The starting design is a 70-residue helical minibinder that rests helices 1 and 3 against its target, ribosomal protein S8 from Alveolata.

Target sequence: MQHACEMVVALLRTKALEQRTVYTPLSVQILDLLTREGYIRGFRVEGIKIRILLKQYQGAPVIRNVRVVSKPSRDIWLLPHELKHRTRFNTGLWIMQTPVGVISHRDCIEMGVGGKVLFAVNNGYQHWC

Starting design: QSLKELRRRLMKWRMELIMANDSEKVMKRILRKAREMLEKESDKEVIELIRLWIKFLEYMLKRYEEAESQ

Predicted structure:
Amino acid sequence: MQHACEMVVALLRTKALEQRTVYTPLSVQILDLLTREGYIRGFRVEGIKIRILLKQYQGAPVIRNVRVVSKPSRDIWLLPHELKHRTRFNTGLWIMQTPVGVISHRDCIEMGVGGKVLFAVNNGYQHWC
Amino acid sequence: QSLKELRRRLMKWRMELIMANDSEKVMKRILRKAREMLEKESDKEVIELIRLWIKFLEYMLKRYEEAESQ
């Protein structure tokens, strides 16, 4: 969804500790996954808005890189085996849309469910050194 | 037949899980409801989606329990 893309990209650009976005079920699922994976501190739904509690490490945002993988004109769908192969050296997070909701590439591989690759995020550890 | 309605119901359950203070209790409640729905359902596409959701909830519960028992 277009709003979800704008939300995730905006997380890269802010140095603030909080950010607000419009509530959508997709946005909430993405934020929940980012929270569980340690990329943000959390979020709070406040009516039609969401307050995102951002996370920093040594003065820099934890989310260092975001790549939008699937676009309206080009969807990337992967089976569990394809996903396992493509991510075997990945230390970041691939955010997957599946029939059970938004989950990580690792959850997809473990459950044996495929899906659409929405975003790839990482903490850019090598870029800090 | 009612795949659209099932998807709406499942999205509500997903939101309840995300918003829950005690996610284990909510997961167990939803799992029980999903199993009850499976018993009554006869549409093959609906059954497959419910089974996938049951698999998901069982997987999430397993991970939750493993995280608790360090």
């Amino acid at each position: 969804m277009q709003h979800a893309c704008e939300m995730v990209v905006a997380l890269l650009r802010t140095k603030a500790l909080e950010q607000r976005t419009v509530y959508t079920p997709l946005s909430v699922q993405i934020l929940d996954l980012l929270t569980r994976e340690g990329y943000i501190r959390g979020f709070r739904v406040e009516g039609i808005k969401i307050r995102i509690l951002l996370k920093q490490y040594q003065g820099a945002p934890v989310i260092r890189n975001v790549r939008v993988v699937s676009k309206p004109s080009r969807d990337i769908w992967l089976l569990p085996h394809e996903l396992k192969h493509r991510t075997r050296f990945n230390t970041g997070l691939w955010i997957m849309q599946t029939p059970v909701g938004v989950i990580s590439h690792r959850d997809c591989i473990e459950m044996g469910v495929g899906g659409k690759v929405l975003f790839a995020v990482n903490n850019g550890y090598q870029h800090w050194c | 037949q009612s795949l659209k309605e099932l998807r709406r119901r499942l999205m509500k359950w997903r939101m309840e899980l995300i918003m829950a203070n005690d996610s284990e209790k909510v997961m167990k409640r939803i799992l029980r409801k999903a199993r009850e729905m499976l018993e009554k359902e006869s549409d093959k596409e609906v059954i497959e989606l419910i089974r996938l959701w049951i698999k998901f909830l069982e997987y999430m519960l397993k991970r939750y329990e493993e995280a608790e028992s360090q």

On helix 1, binder M11, M15, I18 and M19 cover a patch around target P25, V28 and V45, while binder R14 hydrogen-bonds to the backbone of target V100 and V102. On helix 3, binder L52, W53 and F56 gather around target V100, and binder Y59 and R63 reach target D107.

All structures here are computer models, and all effects on binding are predicted from them rather than measured. Each variant is compared with the reference, the best design so far, and its mutations are kept only if it becomes the new reference.

## Variant 1

Problem: What does L49E+R63E, adding acidic side chains to helix 3, do to binding?

Solution: Predicted affinity is far lower. Binder L49 only grazes target P99, but R63 forms a salt bridge with target D107, which a glutamate would plausibly repel. The variant cannot be placed reliably on the target, so its contacts are unknown.

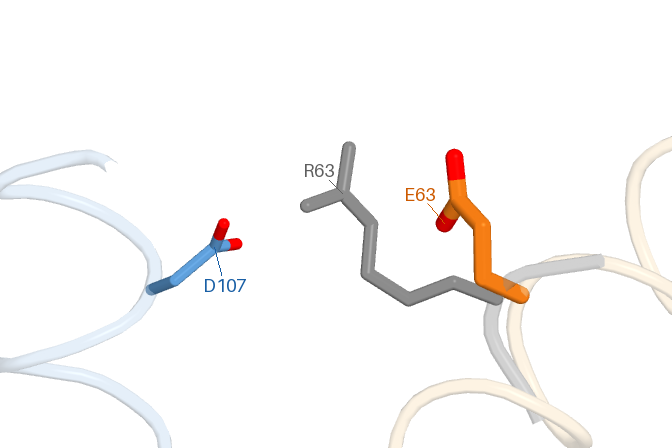
R63E near target D107, with the variant laid onto the reference pose, the old side chain gray, the new one orange and the target blue. Only one of the repeated predictions is pictured each time, with dashes for its possible hydrogen bonds; the discussion ignores those that don't recur across predictions.

## Variant 2

Problem: How does L52K+Y59L, on helix 3, fare?

Solution: It is expected to be a much weaker binder, and no dependable bound model emerges. In the reference, L52 lies against target P99, V100 and V113, and Y59 against target D107, E110 and M111. Placing a charge among nonpolar groups and removing a broad ring could each be costly.

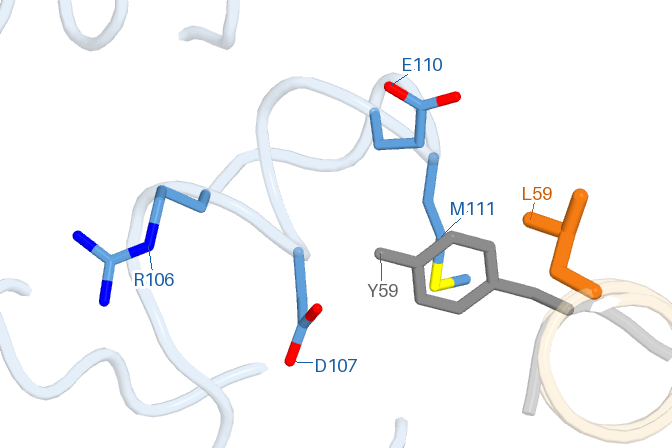
Y59L, overlaid on the reference pose, with target R106, D107, E110 and M111.

## Variant 3

Problem: What follows from the smaller hydrophobic side chains of I18V+F56L?

Solution: The pair is predicted to be strongly deleterious. Binder I18 originally meets target V28, Q29, D32 and F43, and F56 covers target V100 and M111. The variant's placement is uncertain. Looser packing may be responsible, but neither mutation is tested alone.

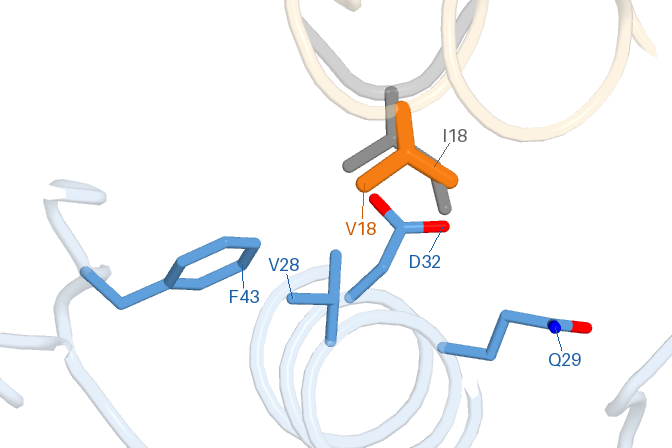
I18V with target V28, Q29, D32 and F43.

## Variant 4

Problem: How does M15I+S23K, on helices 1 and 2, compare?

Solution: It is expected to be a stronger binder and becomes the reference. I15 keeps methionine's contacts with target P25 and V28 but leaves Q29, while binder position 23 has no lasting partner before or after. The stiffer isoleucine may suit this nonpolar patch, though a contribution from K23 cannot be excluded.

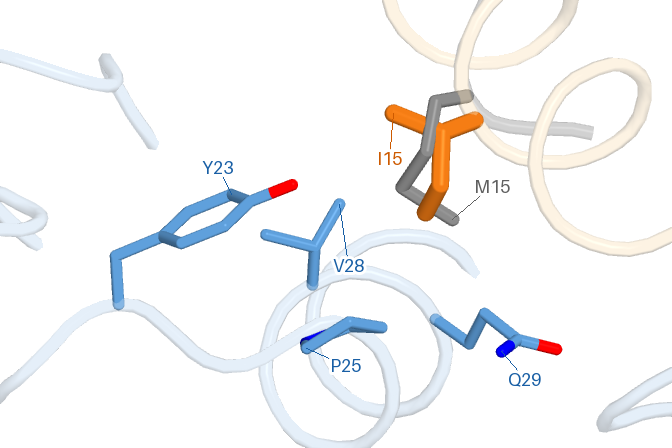
M15I with target Y23, P25, V28 and Q29.

## Variant 5

Problem: What is the effect of K55R+Y59F on helix 3?

Solution: Predicted affinity is about the same. R55 keeps lysine's hydrogen bond to the backbone of target M111, without its packing. F59 loses the hydrogen bond to target D107 but still rests on D107, E110 and M111, suggesting that the ring matters more than the hydroxyl.

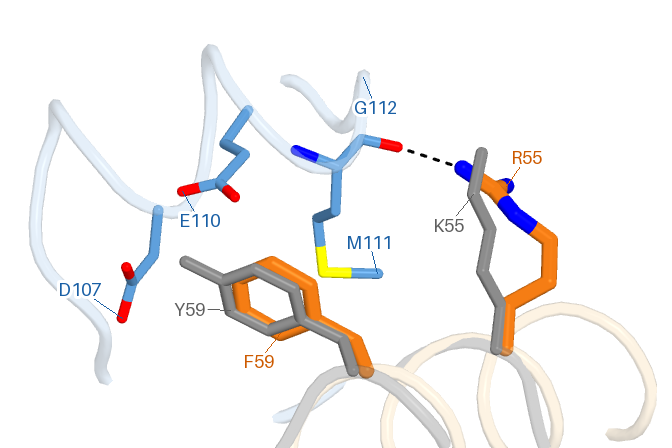
K55R+Y59F with target D107, E110, M111 and G112.

## Variant 6

Problem: What happens with L10I+K55R, on helices 1 and 3?

Solution: The pair is predicted to be beneficial, and both mutations join the reference. I10 settles against target V100, where L10 had no persistent contact, and R55 keeps the backbone bond to target M111. Binder R14 leaves target Q29, and W53 loses its bond to target P99. Since K55R was part of a neutral pair in variant 5, the new hydrophobic contact is the likelier cause.

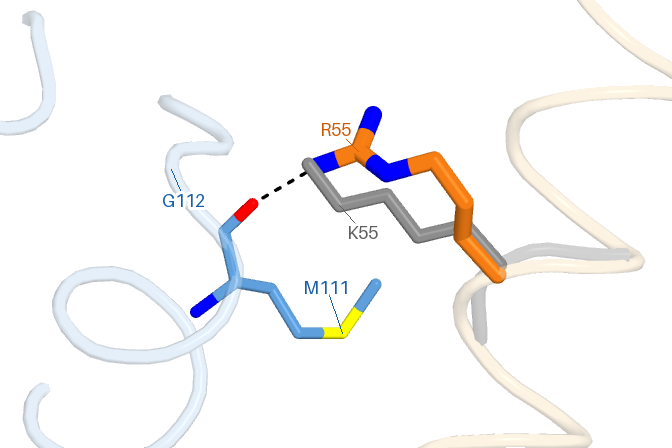
K55R with target M111 and G112.

## Variant 7

Problem: Does M11E+Y59F alter binding?

Solution: It is predicted to be neutral. On helix 1, E11 retains methionine's contact with target P25 but not Q29. F59 again keeps the ring contacts without the hydrogen bond. Binder R63 gains a salt bridge with target E110, which may offset these losses.

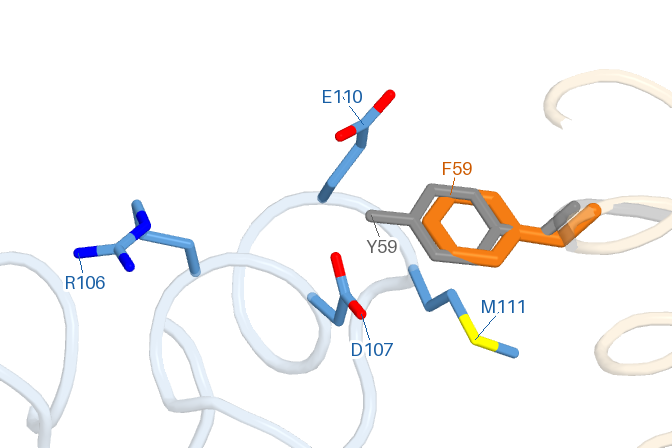
Y59F with target R106, D107, E110 and M111.

## Variant 8

Problem: What comes of exchanging rings on helix 3 with F56H+Y59F?

Solution: Predicted affinity is lower. In the reference, F56 touches target V100, I103 and M111, whereas H56 misses I103. F59 behaves as it did in the neutral variants, so suspicion falls on the smaller, more polar histidine in a nonpolar site.

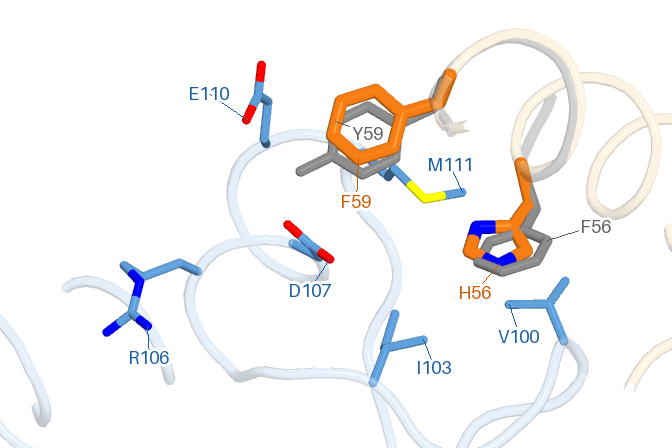
F56H+Y59F with target V100, I103, R106, D107, E110 and M111.

## Variant 9

Problem: How does Y59F+R63K, toward the end of helix 3, perform?

Solution: It is expected to bind about as well as the reference. K63 preserves the salt bridge to target D107, adds another to E110 and avoids arginine's closeness to the positive target R36. F59 gives up its hydrogen bond, and together the changes bring no clear gain.

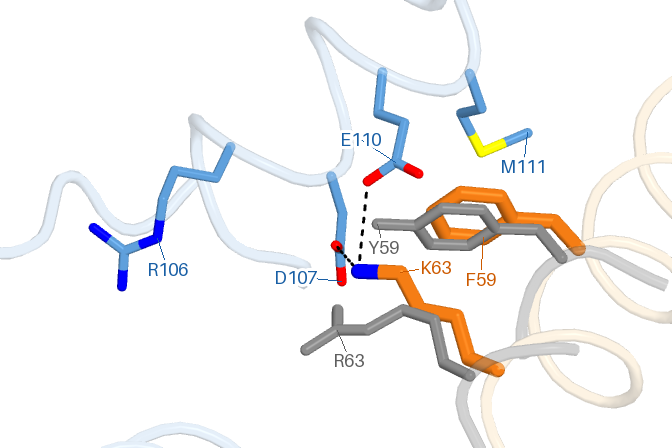
Y59F+R63K with target R106, D107, E110 and M111.

## Variant 10

Problem: What does F56H+S69A do?

Solution: This variant is expected to be a weaker binder. Position 69, at the binder's tail, has no regular target contact as either residue, while H56 again loses target I103. Similar results with different partner mutations point to histidine as the cause.

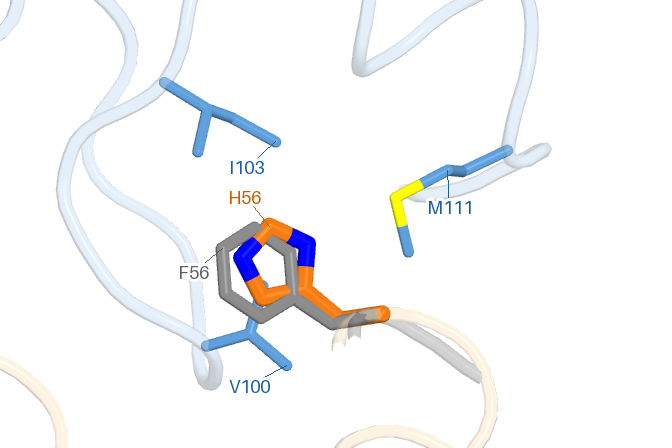
F56H with target V100, I103 and M111.

## Variant 11

Problem: How does binding respond to I10M+I18S on helix 1?

Solution: The pair is predicted to be deleterious. M10 touches target P99 instead of V100, while S18 keeps isoleucine's neighbours, target V28, Q29 and D32. Binder R14 also trades its backbone bonds with target V100 and V102 for a bond with P99. That rearrangement may explain the decline, although either mutation could trigger it.

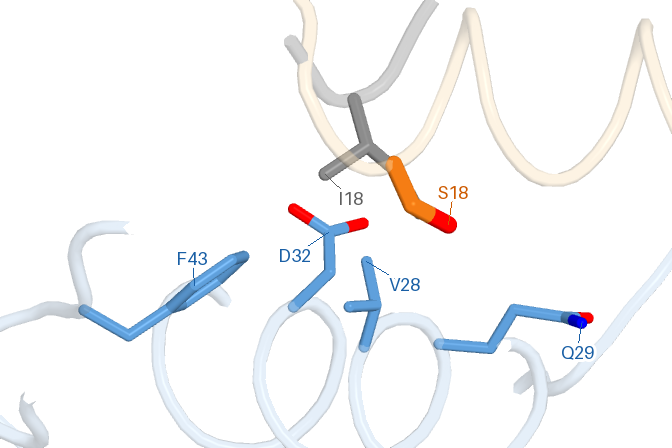
I18S with target V28, Q29, D32 and F43.

## Variant 12

Problem: What results when L49F+R55Y adds aromatic rings to helix 3?

Solution: Predicted affinity is lower. F49 presses more fully on target P99 than leucine does, and Y55 keeps the backbone bond to target M111 while adding packing there. Binder L52, however, loses target V113. These contacts do not clearly explain the result.

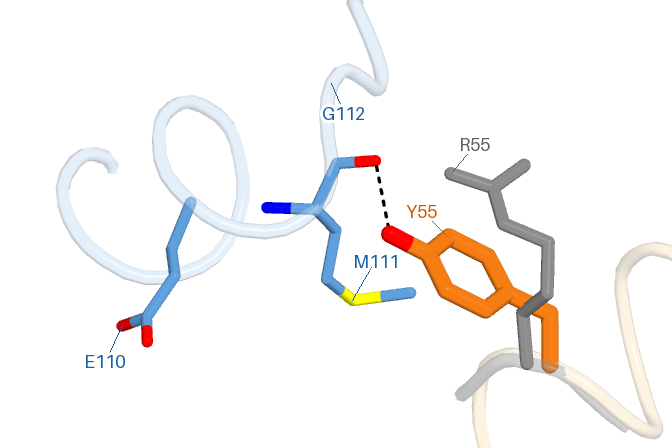
R55Y with target E110, M111 and G112.

## Variant 13

Problem: Where does M19L+K62R, on helices 1 and 3, leave the design?

Solution: Predicted affinity is essentially unchanged. M19 rests on target V45, whereas L19 only brushes F43 and V45. Neither residue at binder position 62 engages the target consistently. Close packing at position 19 therefore seems to contribute little.

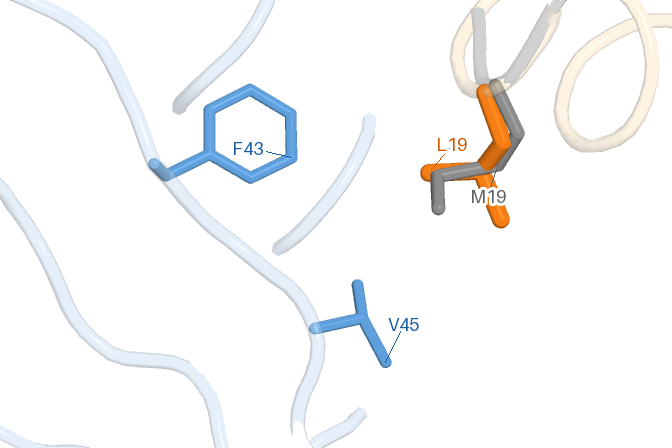
M19L with target F43 and V45.

## Variant 14

Problem: What is the outcome of L49T+F56M on helix 3?

Solution: It is expected to be a weaker binder. T49 gives up a faint contact with target P99, and M56 still reaches target V100, I103 and M111. A flexible chain may fill this site less well than a flat ring, but the contacts alone do not settle the cause.

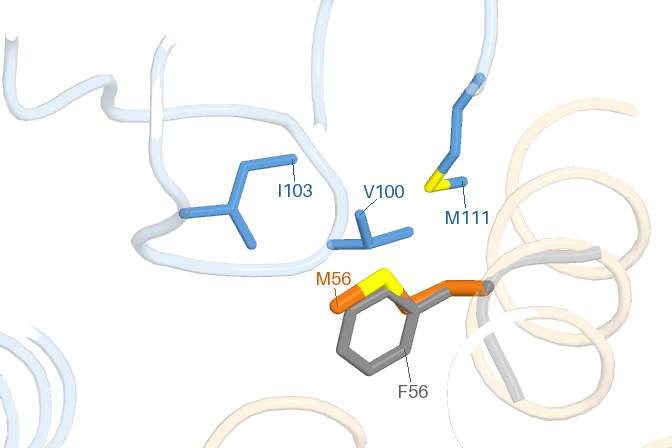
F56M with target V100, I103 and M111.

## Variant 15

Problem: What happens when I18G+R55K removes a helix 1 side chain and restores a helix 3 lysine?

Solution: The combination is predicted to be neutral. G18 only skims the surface that isoleucine covered around target V28 and D32, and binder I15 loses V28 too. K55 keeps the backbone bond to target M111 and regains packing. Compensation may come from a new salt bridge between binder K23 and target D32, and from binder M60 meeting target R36.

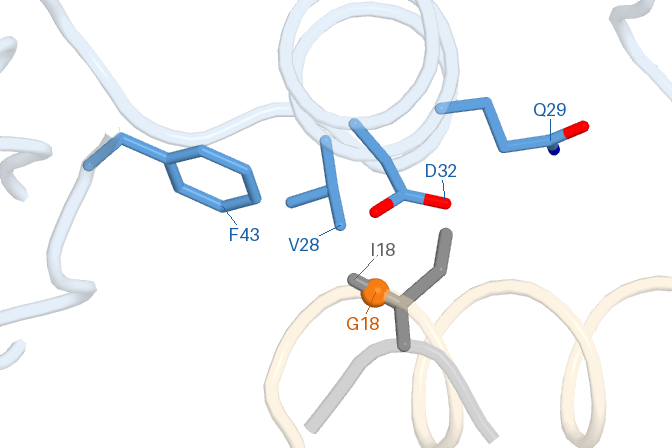
I18G with target V28, Q29, D32 and F43.

## Variant 16

Problem: How does F56Y+R63G compare with the reference?

Solution: Predicted affinity is similar. Y56 retains phenylalanine's contacts with target V100, I103 and M111. G63 loses the salt bridge to target D107 but also removes a positive charge near target R36. Those effects may cancel, perhaps helped by new packing of binder I18 and L49 against target F43 and P99, respectively.

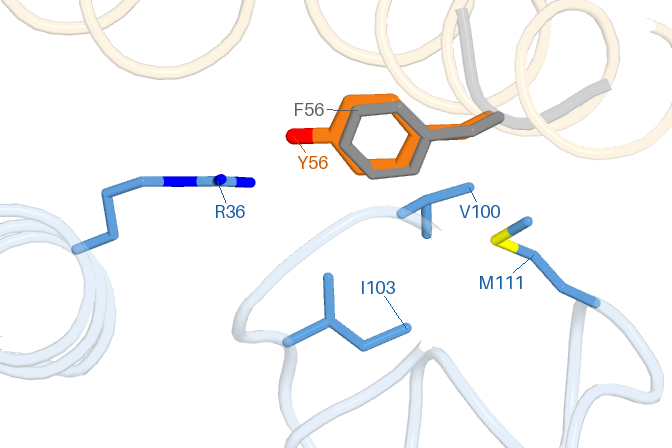
F56Y with target R36, V100, I103 and M111.

## Variant 17

Problem: What effect does R14D+I18M, on helix 1, have?

Solution: It is predicted to be strongly deleterious. M18 keeps isoleucine's contacts with target V28, Q29 and D32, but D14 loses arginine's hydrogen bonds to the backbone of target V100 and V102. R14D is the likelier cause, since aspartate is short and cannot donate hydrogen bonds to backbone carbonyls.

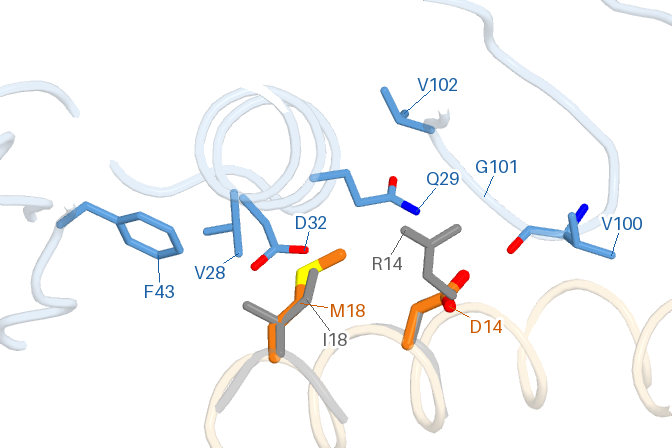
R14D+I18M with target V28, Q29, D32, F43, V100, G101 and V102.

## Variant 18

Problem: How does L49Y+R55Y, on helix 3, fare?

Solution: It is predicted to be neutral. Y55 keeps the bond to target M111 and adds packing, while binder L52 loses target V113. Y49 turns a glancing contact with target P99 into packing and a backbone hydrogen bond. Only its hydroxyl distinguishes this design from variant 12, so that bond plausibly recovers the loss seen there.

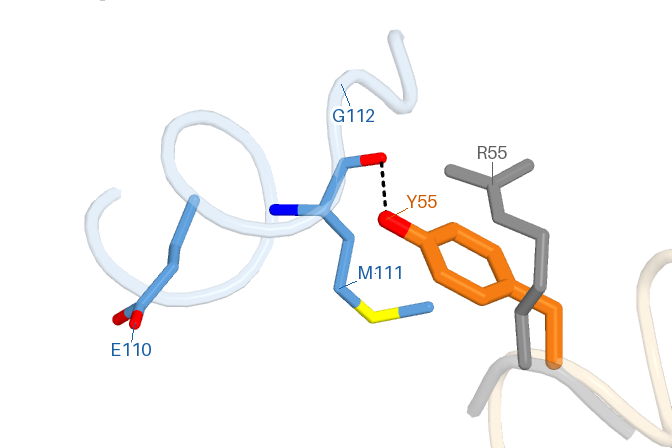
R55Y with target E110, M111 and G112.

## The final design

The best design is variant 6, which carries L10I+M15I+S23K+K55R. It is expected to be a much stronger binder than the starting design, and its interface is modelled with confidence.

Final sequence: QSLKELRRRIMKWRIELIMANDKEKVMKRILRKAREMLEKESDKEVIELIRLWIRFLEYMLKRYEEAESQ

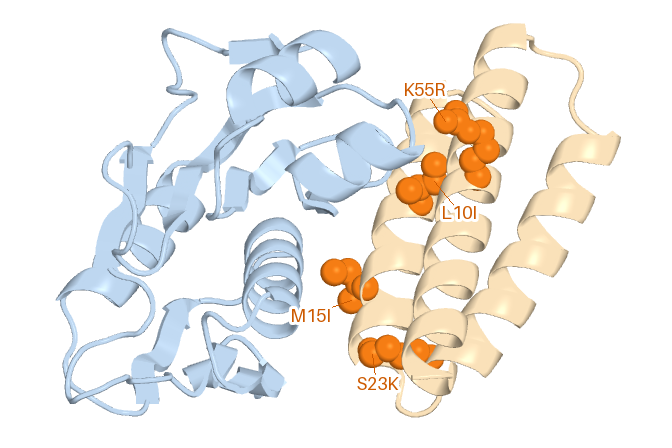
The final complex, with the target pale blue, the binder pale orange and the side chains that differ from the start as orange spheres.

## What this target wants

The predictions favor a binder built around the target loop from P99 to G101 and nearby V102, I103 and M111. Because mutations come in pairs, the roles of single positions are mostly inferred. On helix 1, the models favor arginine at 14 to bond with the target backbone, and isoleucine at 10 and 15 to cover target V100 and the P25 and V28 patch. On helix 3, they favor a hydrophobic residue such as leucine at 52, phenylalanine or tyrosine at 56 and 59, and lysine or arginine at 55 to reach the backbone of target M111.

Binder positions 11, 18, 19 and 63 appear more forgiving, though tolerance at 18 may depend on compensating contacts. The predictions argue against aspartate at 14, lysine at 52, histidine or a nonaromatic side chain at 56, leucine at 59, and acidic residues at 49 and 63 together.